The starting design is a 64-residue minibinder set against a bacterial VOC domain-containing protein. Its third strand pairs with the strand at the target's N-terminus, while its helix lies across the neighbouring sheet. Every structure and every change in binding here comes from computation, not measurement.

Target sequence: MLKIGSVVWGVRDVPQATEFWTRALDYRVRKNPDETWAILVPREGPGVPLALNLVGSDKPKRHHLDLYAGDQAAEVERLLGLGATRVDWRYPEGADSVVLADPDGNRFCVVQE

Starting design: GLKKYLIRSRIYIGDDVKEEDEYYYLKTLDEALEIAFKIQRELYNKYVEDNDDAELSITVYEIN

Structure prediction before any mutation:
């Protein structure tokens, strides 16, 4: 039996990613001893930690992370305002997700609940 | 006491996937994450840094 302990998210700029992801998810910083990594958790209650880890490349990257939204369009606009960018993506017919990139270029999906 | 952790890595290169699972007996999630950070940096440098078609996914699981 498995329990998800954390998603591990590679970034090139841990302070910048911490600022984006705490705002995007309404998470708090649980641990951030230096600029090489940070652990973000929900402000209250249960939820999956997001662990940010410094990787040395500025090349675009992709990760598999789905964020479920009650109002996908509103969340997409909010995330763009926080520094996310749209990705030129080929969606299958009937797709219920939008692909965005964080400030490091890491891709994630916003999925309509 | 010790808990069992799985650090699951998936390296996607185009349509191919490489799967690397590593198991550890550790006291805390934070110990598992520190190992996962090193693994991620190693795999990223090896497979992803210079390959625009590559993705890396790492998840840490606790096994009861």
């Amino acid at each position: 039996m498995l329990k998800i302990g954390s998603v591990v998210w590679g970034v090139r700029d841990v302070p910048q990613a911490t600022e984006f992801w705490t705002r995007a998810l309404d998470y708090r910083v649980r641990k951030n001893p230096d600029e090489t990594w940070a652990i973000l958790v929900p402000r209250e209650g249960p939820g999956v930690p997001l662990a940010l880890n410094l990787v040395g490349s500025d090349k675009p990257k992709r990760h598999h992370l789905d964020l479920y939204a009650g109002d996908q369009a509103a969340e997409v606009e909010r995330l763009l305002g926080l520094g996310a960018t749209r990705v030129d993506w080929r969606y299958p017919e009937g797709a219920d997700s939008v692909v965005l990139a964080d400030p490091d270029g890491n891709r994630f999906c916003v999925v309509q609940e | 006491g010790l808990k069992k952790y799985l650090i699951r890595s998936r390296i996607y290169i185009g349509d191919d996937v490489k799967e690397e699972d590593e198991y550890y007996y550790l006291k805390t999630l934070d110990e598992a994450l520190e190992i996962a950070f090193k693994i991620q940096r190693e795999l990223y440098n090896k497979y992803v840094e210079d390959n625009d078609d590559a993705e890396l996914s790492i998840t840490v699981y606790e096994i009861n």

On the binder's strand, Ile58, Val60 and Glu62 form backbone hydrogen bonds with the target. On its helix, Leu33 and Phe37 supply hydrophobic contacts, and Asp30 forms salt bridges with target Arg30 and Lys31. All edits are to the binder, and each mutant is compared with the baseline, the best design so far.

## Mutant 1

Problem: Would Ser57→Glu + Ile63→Glu likely compromise the binder's hold on the target?

Solution: Unlikely; the hold is predicted to tighten, and both edits enter the baseline. On the third strand, Glu57 rests against target His64, which serine only grazed, perhaps thanks to its longer reach. Glu63 keeps isoleucine's contact with target Leu2, and binder Asn64 now meets target Lys3. Neither edit can take the credit alone.

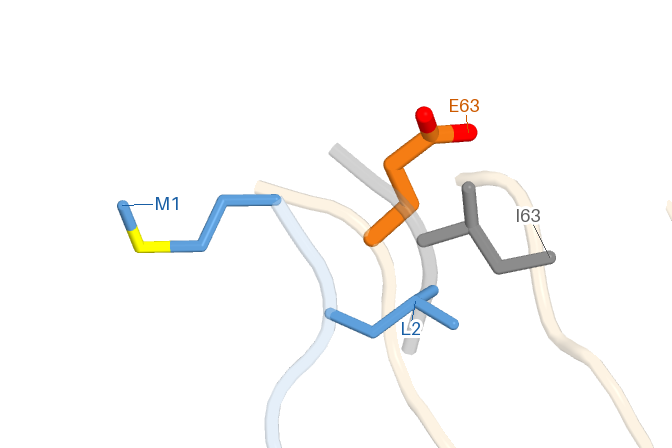
Ile63→Glu beside target Met1 and Leu2, with the old side chain gray, the new one orange and target residues blue. Only one of the repeated predictions is pictured each time, with dashes for its possible hydrogen bonds; a bond that most other predictions lack is treated as absent in the text.

## Mutant 2

Problem: Tell me plainly, does Phe37→Val + Tyr44→Phe + Asp50→Glu help or harm binding?

Solution: It harms predicted binding severely, and no reliable complex emerges. In the baseline, helix residue Phe37 lies against target Val8, Trp37, Ala51 and Asn53, Tyr44 meets target Val55 and Lys61, and loop residue Asp50 brushes target Lys59. Valine may be too small to replace the ring, though the three edits cannot be separated.

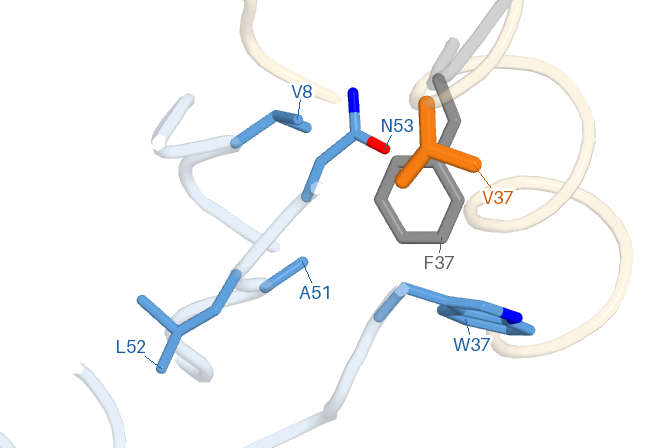
Phe37→Val with target Val8, Trp37, Ala51, Leu52 and Asn53.

## Mutant 3

Problem: Would Asp50→Met be a gain or a loss for binding?

Solution: Neither one, by prediction, so the baseline stands. Methionine skims target Lys59 just as aspartate did, suggesting that this loop's negative charge at position 50 contributes little. Binder Glu49 gains a hydrogen bond to target Ser57 without evident benefit.

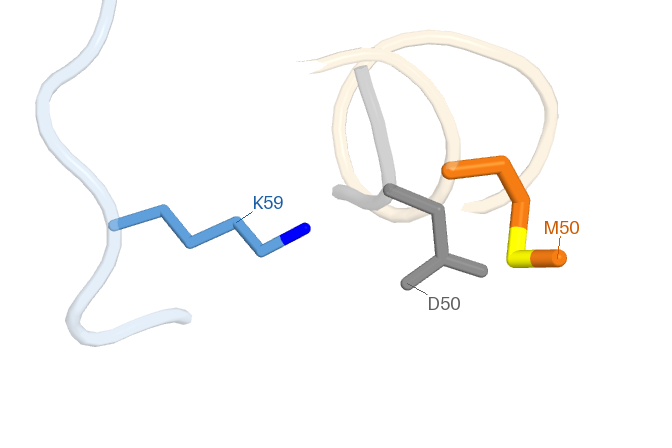
Asp50→Met near target Lys59.

## Mutant 4

Problem: Is Phe37→Lys likely to loosen the binder's grip?

Solution: Yes, the modelled grip weakens, and Phe37 stays. Lysine retains the contact with target Trp37 and the backbone hydrogen bond to target Asn53, but loses the ring's packing against target Val8, Ala51 and Asn53. A flexible, charged chain is probably a poor fit for this largely hydrophobic patch.

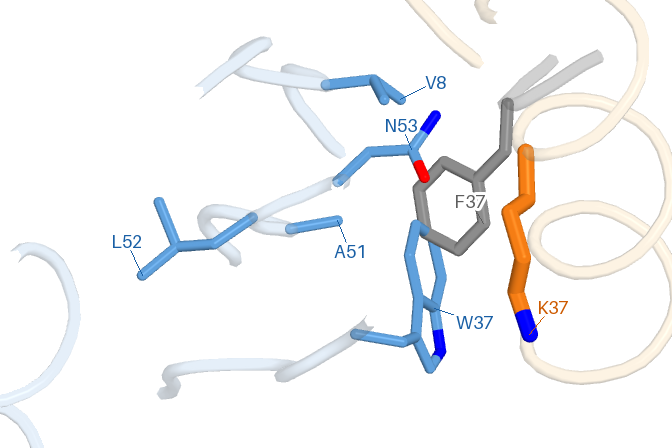
Phe37→Lys among target Val8, Trp37, Ala51, Leu52 and Asn53.

## Mutant 5

Problem: Plainly put, does Tyr44→Leu help or harm?

Solution: It helps predicted binding and joins the baseline. Leucine touches target Val55 and Lys61, as tyrosine did, while binder Glu49 gains a hydrogen bond to target Ser57. With the same partners before and after, the reason is uncertain; a compact, helix-friendly side chain may simply sit better here.

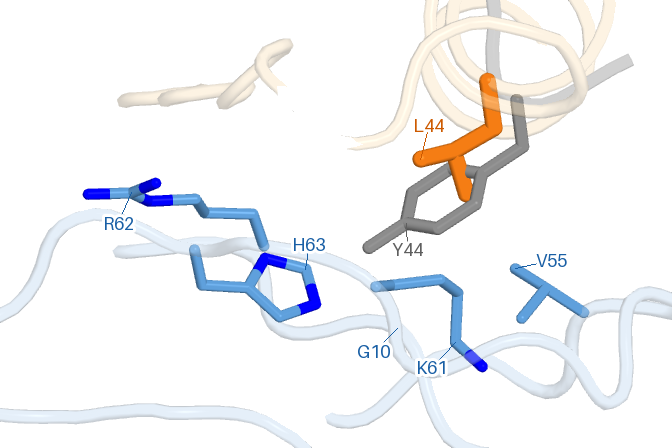
Tyr44→Leu with target Gly10, Val55, Lys61, Arg62 and His63.

## Mutant 6

Problem: Is Tyr25→Asn a gain or a loss?

Solution: A computed gain, and it is carried forward. Neither side chain at this second-strand position makes lasting contact with the target. Elsewhere, binder Leu6 meets target Leu2, Tyr61 meets target Lys3, and Glu62 forms a salt bridge with that lysine. Any effect is presumably indirect.

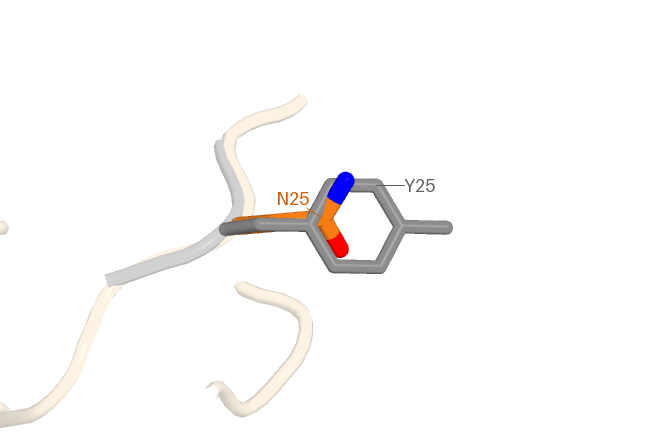
Tyr25→Asn, with no target residue close enough to draw.

## Mutant 7

Problem: Would Leu29→Thr + Leu56→Phe likely compromise the hold?

Solution: Yes, the predicted hold weakens sharply, and both are dropped. Helix residue Leu29 covers target Gly5, whereas threonine makes no lasting contact. On the strand, Phe56 keeps the backbone pairing with target Arg62 and extends it to target His64. Glycine leaves room for a neighbour's side chain, so uncovering it may be costly, although either edit could be responsible.

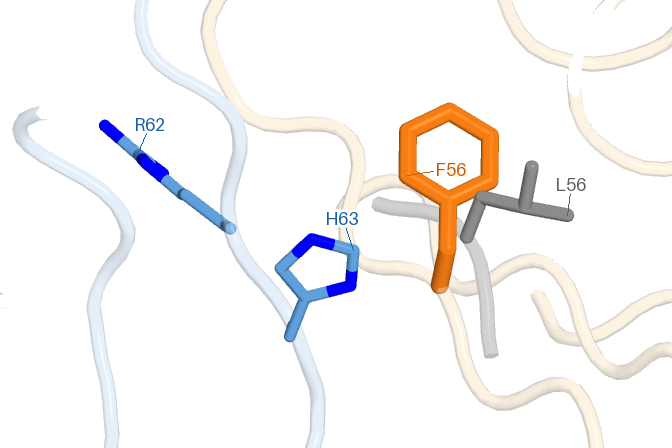
Leu56→Phe beside target Arg62 and His63.

## Mutant 8

Problem: Tell me plainly whether Glu49→Leu helps or harms.

Solution: It harms binding in the model, so the baseline is unchanged. Glutamate in this loop hydrogen-bonds to target Ser57. Leucine's side chain cannot, and a backbone hydrogen bond to target Lys59 apparently fails to compensate. The salt bridges from binder Glu55 to target Arg62 and binder Glu62 to target Lys3 also disappear.

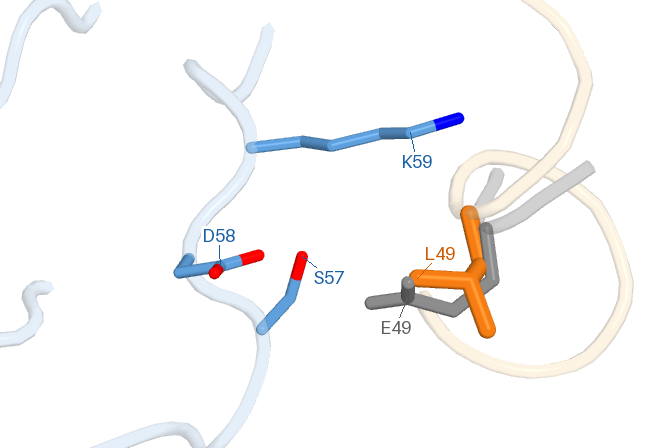
Glu49→Leu near target Ser57, Asp58 and Lys59.

## Mutant 9

Problem: Would Tyr12→Thr + Glu57→Val be a gain or a loss?

Solution: A predicted loss, and neither is kept. Both strand positions retreat from target His64: Thr12 loses tyrosine's faint contact, and Val57 only grazes the ring that glutamate leaned on. Shorter side chains may lack the reach. Binder Glu55 also loses its salt bridge to target Arg62.

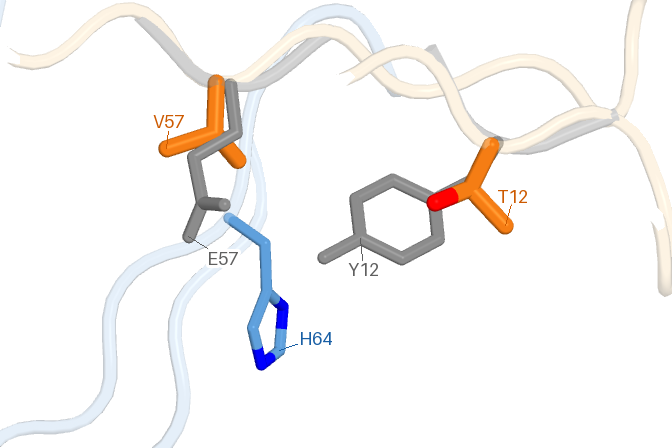
Glu57→Val and Tyr12→Thr near target His64.

## Mutant 10

Problem: Is Asp30→Tyr likely to weaken the hold?

Solution: Yes, a large weakening is predicted, and Asp30 remains. From the helix, aspartate forms salt bridges with target Arg30 and Lys31. Tyrosine hydrogen-bonds to that arginine and lies against target Lys31 and Ile39, but carries no charge. This basic patch seems to value an acidic partner over added bulk.

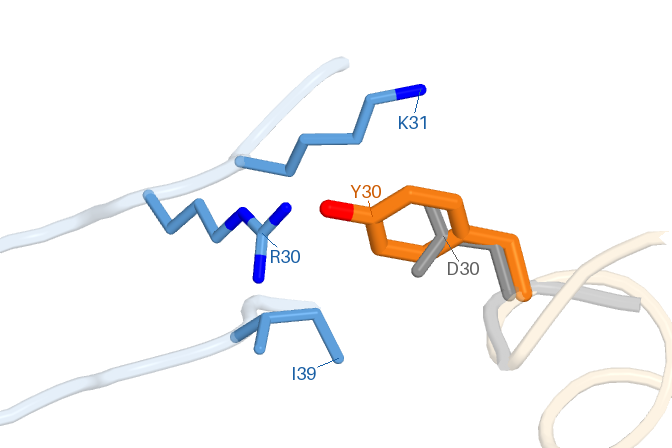
Asp30→Tyr with target Arg30, Lys31 and Ile39.

## Mutant 11

Problem: In plain terms, does Gln40→Thr + Asp50→Tyr + Asp53→Tyr help or harm?

Solution: It harms predicted binding badly, leaving no trustworthy bound arrangement, and is set aside. In the baseline, helix residue Gln40 hydrogen-bonds to target Asn53 and touches target Val55, while the loop aspartates merely brush target Lys59 and Arg62. Threonine may fall short of glutamine's partners, but the two bulky tyrosines could also be to blame.

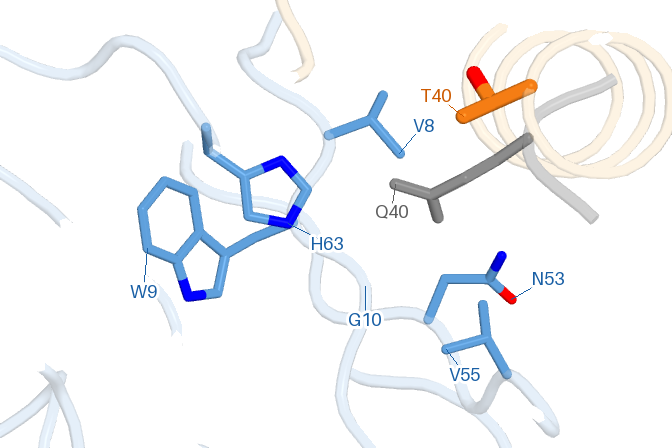
Gln40→Thr, laid onto the earlier design's pose, with target Val8, Trp9, Gly10, Asn53, Val55 and His63.

## Mutant 12

Problem: Does binding gain or lose from Leu56→Ile + Val60→Ile?

Solution: It is expected to lose, so neither edit stays. Both strand residues keep their backbone pairing, and Ile60 adds contact with target Ser6 and Val8. However, binder Leu33 loses touch with target Ser6 and Ile39. The larger residue at 60 may crowd the helix away, though the edit at 56 could contribute.

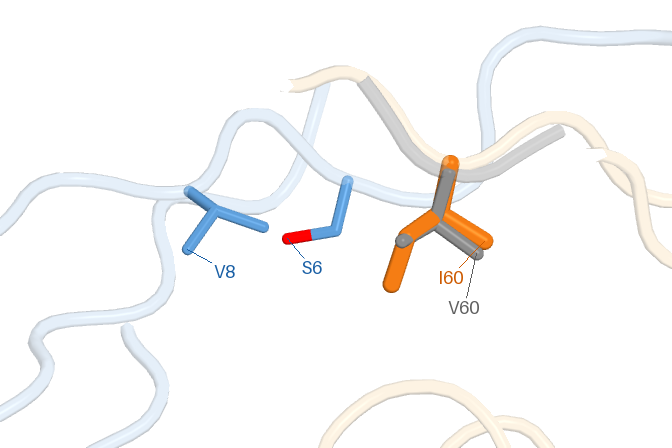
Val60→Ile beside target Ser6 and Val8.

## Mutant 13

Problem: Would Glu55→Thr likely compromise the hold?

Solution: Unlikely; the predicted hold stays about the same, and the baseline stands. Threonine still rests against target Arg62 but gives up glutamate's salt bridge to it and hydrogen bond to target His64. Those bonds may be worth little, or threonine's liking for strands may offset their loss.

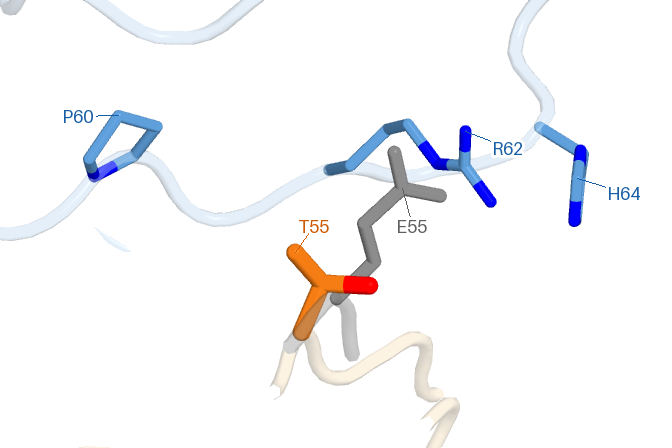
Glu55→Thr with target Pro60, Arg62 and His64.

## Mutant 14

Problem: Tell me plainly, does Glu34→Met + Arg41→Asp + Glu55→Thr help or harm?

Solution: It helps predicted binding, and all three enter the baseline. Met34 reaches target Trp37, where glutamate had no steady partner. Asp41 trades arginine's hydrogen bonds with target Asn53 and the Leu54 backbone for one with the target's Gly56 backbone. Thr55 behaves as before. Since it was neutral alone, the two helix edits probably supply the benefit, perhaps partly by covering the tryptophan with a nonpolar chain.

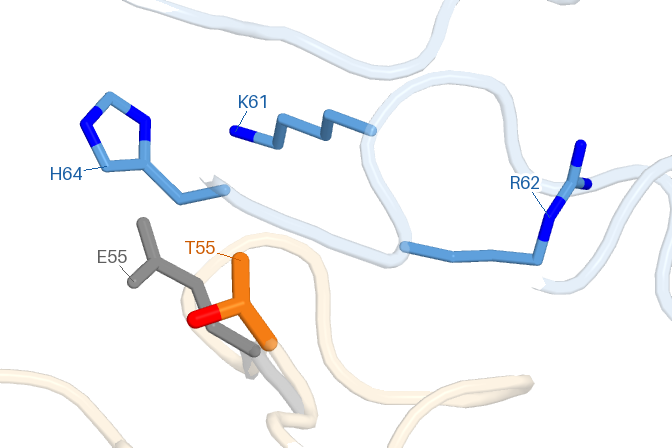
Glu55→Thr with target Lys61, Arg62 and His64.

## Mutant 15

Problem: Would Leu44→Ile + Leu56→Tyr be a gain or a loss?

Solution: A modelled loss, and both leucines remain. Ile44 keeps contact with target Val55 but lets go of target Ser57 and Arg62. Tyr56 still pairs with target Arg62, yet loses a backbone hydrogen bond to target His63. Binder Gln40 also loses its bonds to target Gly10 and His63, suggesting that the new shapes jointly unsettle this corner.

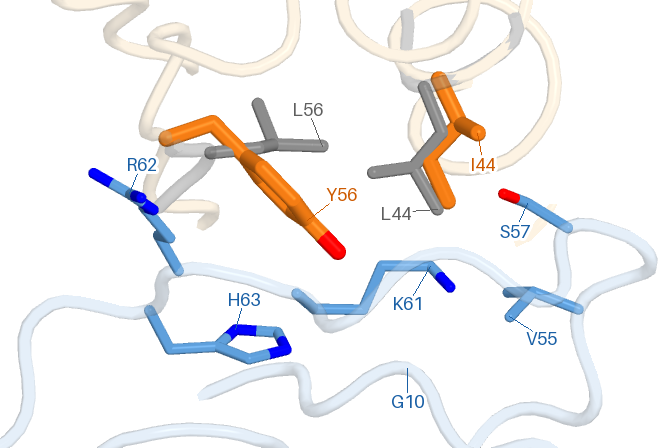
Leu56→Tyr and Leu44→Ile with target Gly10, Val55, Ser57, Lys61, Arg62 and His63.

## Mutant 16

Problem: Is Leu29→Phe + Thr59→Val likely to loosen the grip?

Solution: Yes, the computed grip loosens, and the pair is dropped. Phe29 covers target Ser6 as well as Gly5, while Val59 on the strand only skims target Ile4, which threonine lay against. Binder Asp30 loses its salt bridge to target Arg30, and binder Glu62 its bridge to target Lys3. The ring may displace its neighbour, but its role is not isolated.

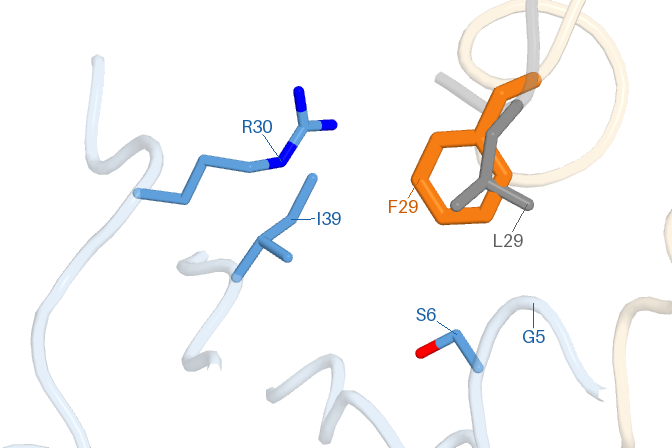
Leu29→Phe with target Gly5, Ser6, Arg30 and Ile39.

## Mutant 17

Problem: Plainly, does Glu49→Asp + Ile58→Met help or harm?

Solution: It helps, by prediction, and becomes the baseline. Asp49 preserves the hydrogen bond to target Ser57 and nestles against it. Met58 retains isoleucine's backbone pairing and contact with target Val8. Binder Gln40 now engages that valine too, while releasing target His63. Flexible methionine may make room for this, though the credit cannot be divided.

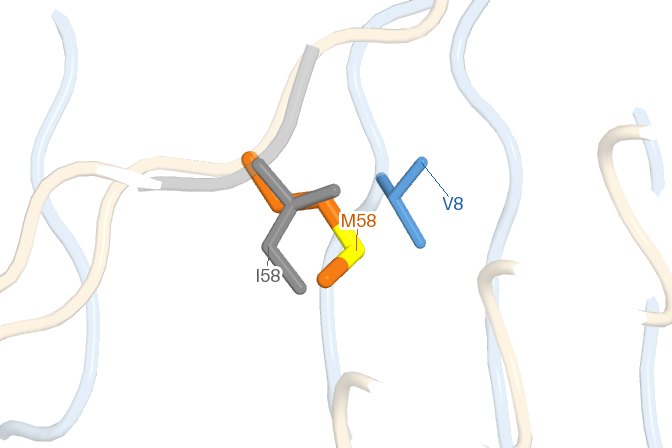
Ile58→Met beside target Val8.

## Mutant 18

Problem: Would Lys18→Leu + Thr55→Ser be a gain or a loss?

Solution: A large predicted loss, so neither is adopted. Second-strand position 18 has no lasting target contact either way. Ser55 only brushes target Lys61 and Arg62, where threonine sat against the arginine, and binder Gln40 loses target Val8. Serine's weaker preference for strands may matter, but the contacts do not readily explain so large a drop.

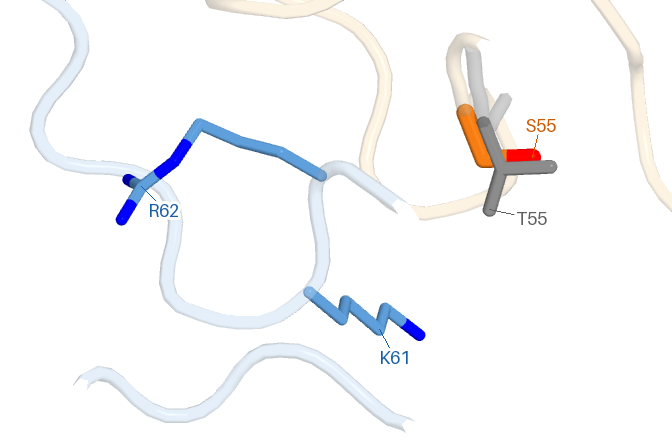
Thr55→Ser near target Lys61 and Arg62.

## The resulting design

The best design is mutant 17, predicted to bind far better than the start, with a confidently modelled interface. It carries Tyr25→Asn + Glu34→Met + Arg41→Asp + Tyr44→Leu + Glu49→Asp + Glu55→Thr + Ser57→Glu + Ile58→Met + Ile63→Glu.

Final sequence: GLKKYLIRSRIYIGDDVKEEDEYYNLKTLDEALMIAFKIQDELLNKYVDDNDDATLEMTVYEEN

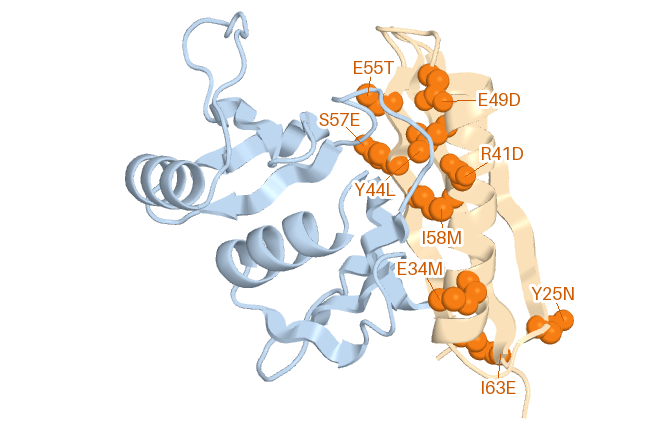
The final complex, with the target pale blue, the binder pale orange and side chains that differ from the start as orange spheres.

## What this target wants

The predictions favor a binder strand paired through Leu56, Met58, Val60 and Glu62, backed by a helix with well-fitted hydrophobic side chains. On that helix, they favor leucine at 29 over target Gly5, an aromatic ring at 37 against target Val8 and Trp37, and leucine at 44 beside target Val55, with Leu33 and Met34 adding nonpolar contact.

Among the binder's polar positions, they favor an acid at 30 facing target Arg30 and Lys31, a carboxylate at 49 for target Ser57, and Gln40 kept for its hydrogen bonds. Position 50 tolerates methionine, and 55 accepts glutamate or threonine.

The clearest things to avoid are removing the charge at binder position 30, putting lysine at 37 and putting leucine at 49. Extra bulk at 29, 56 or 60 also looks unfavorable, though it was only tried alongside other edits.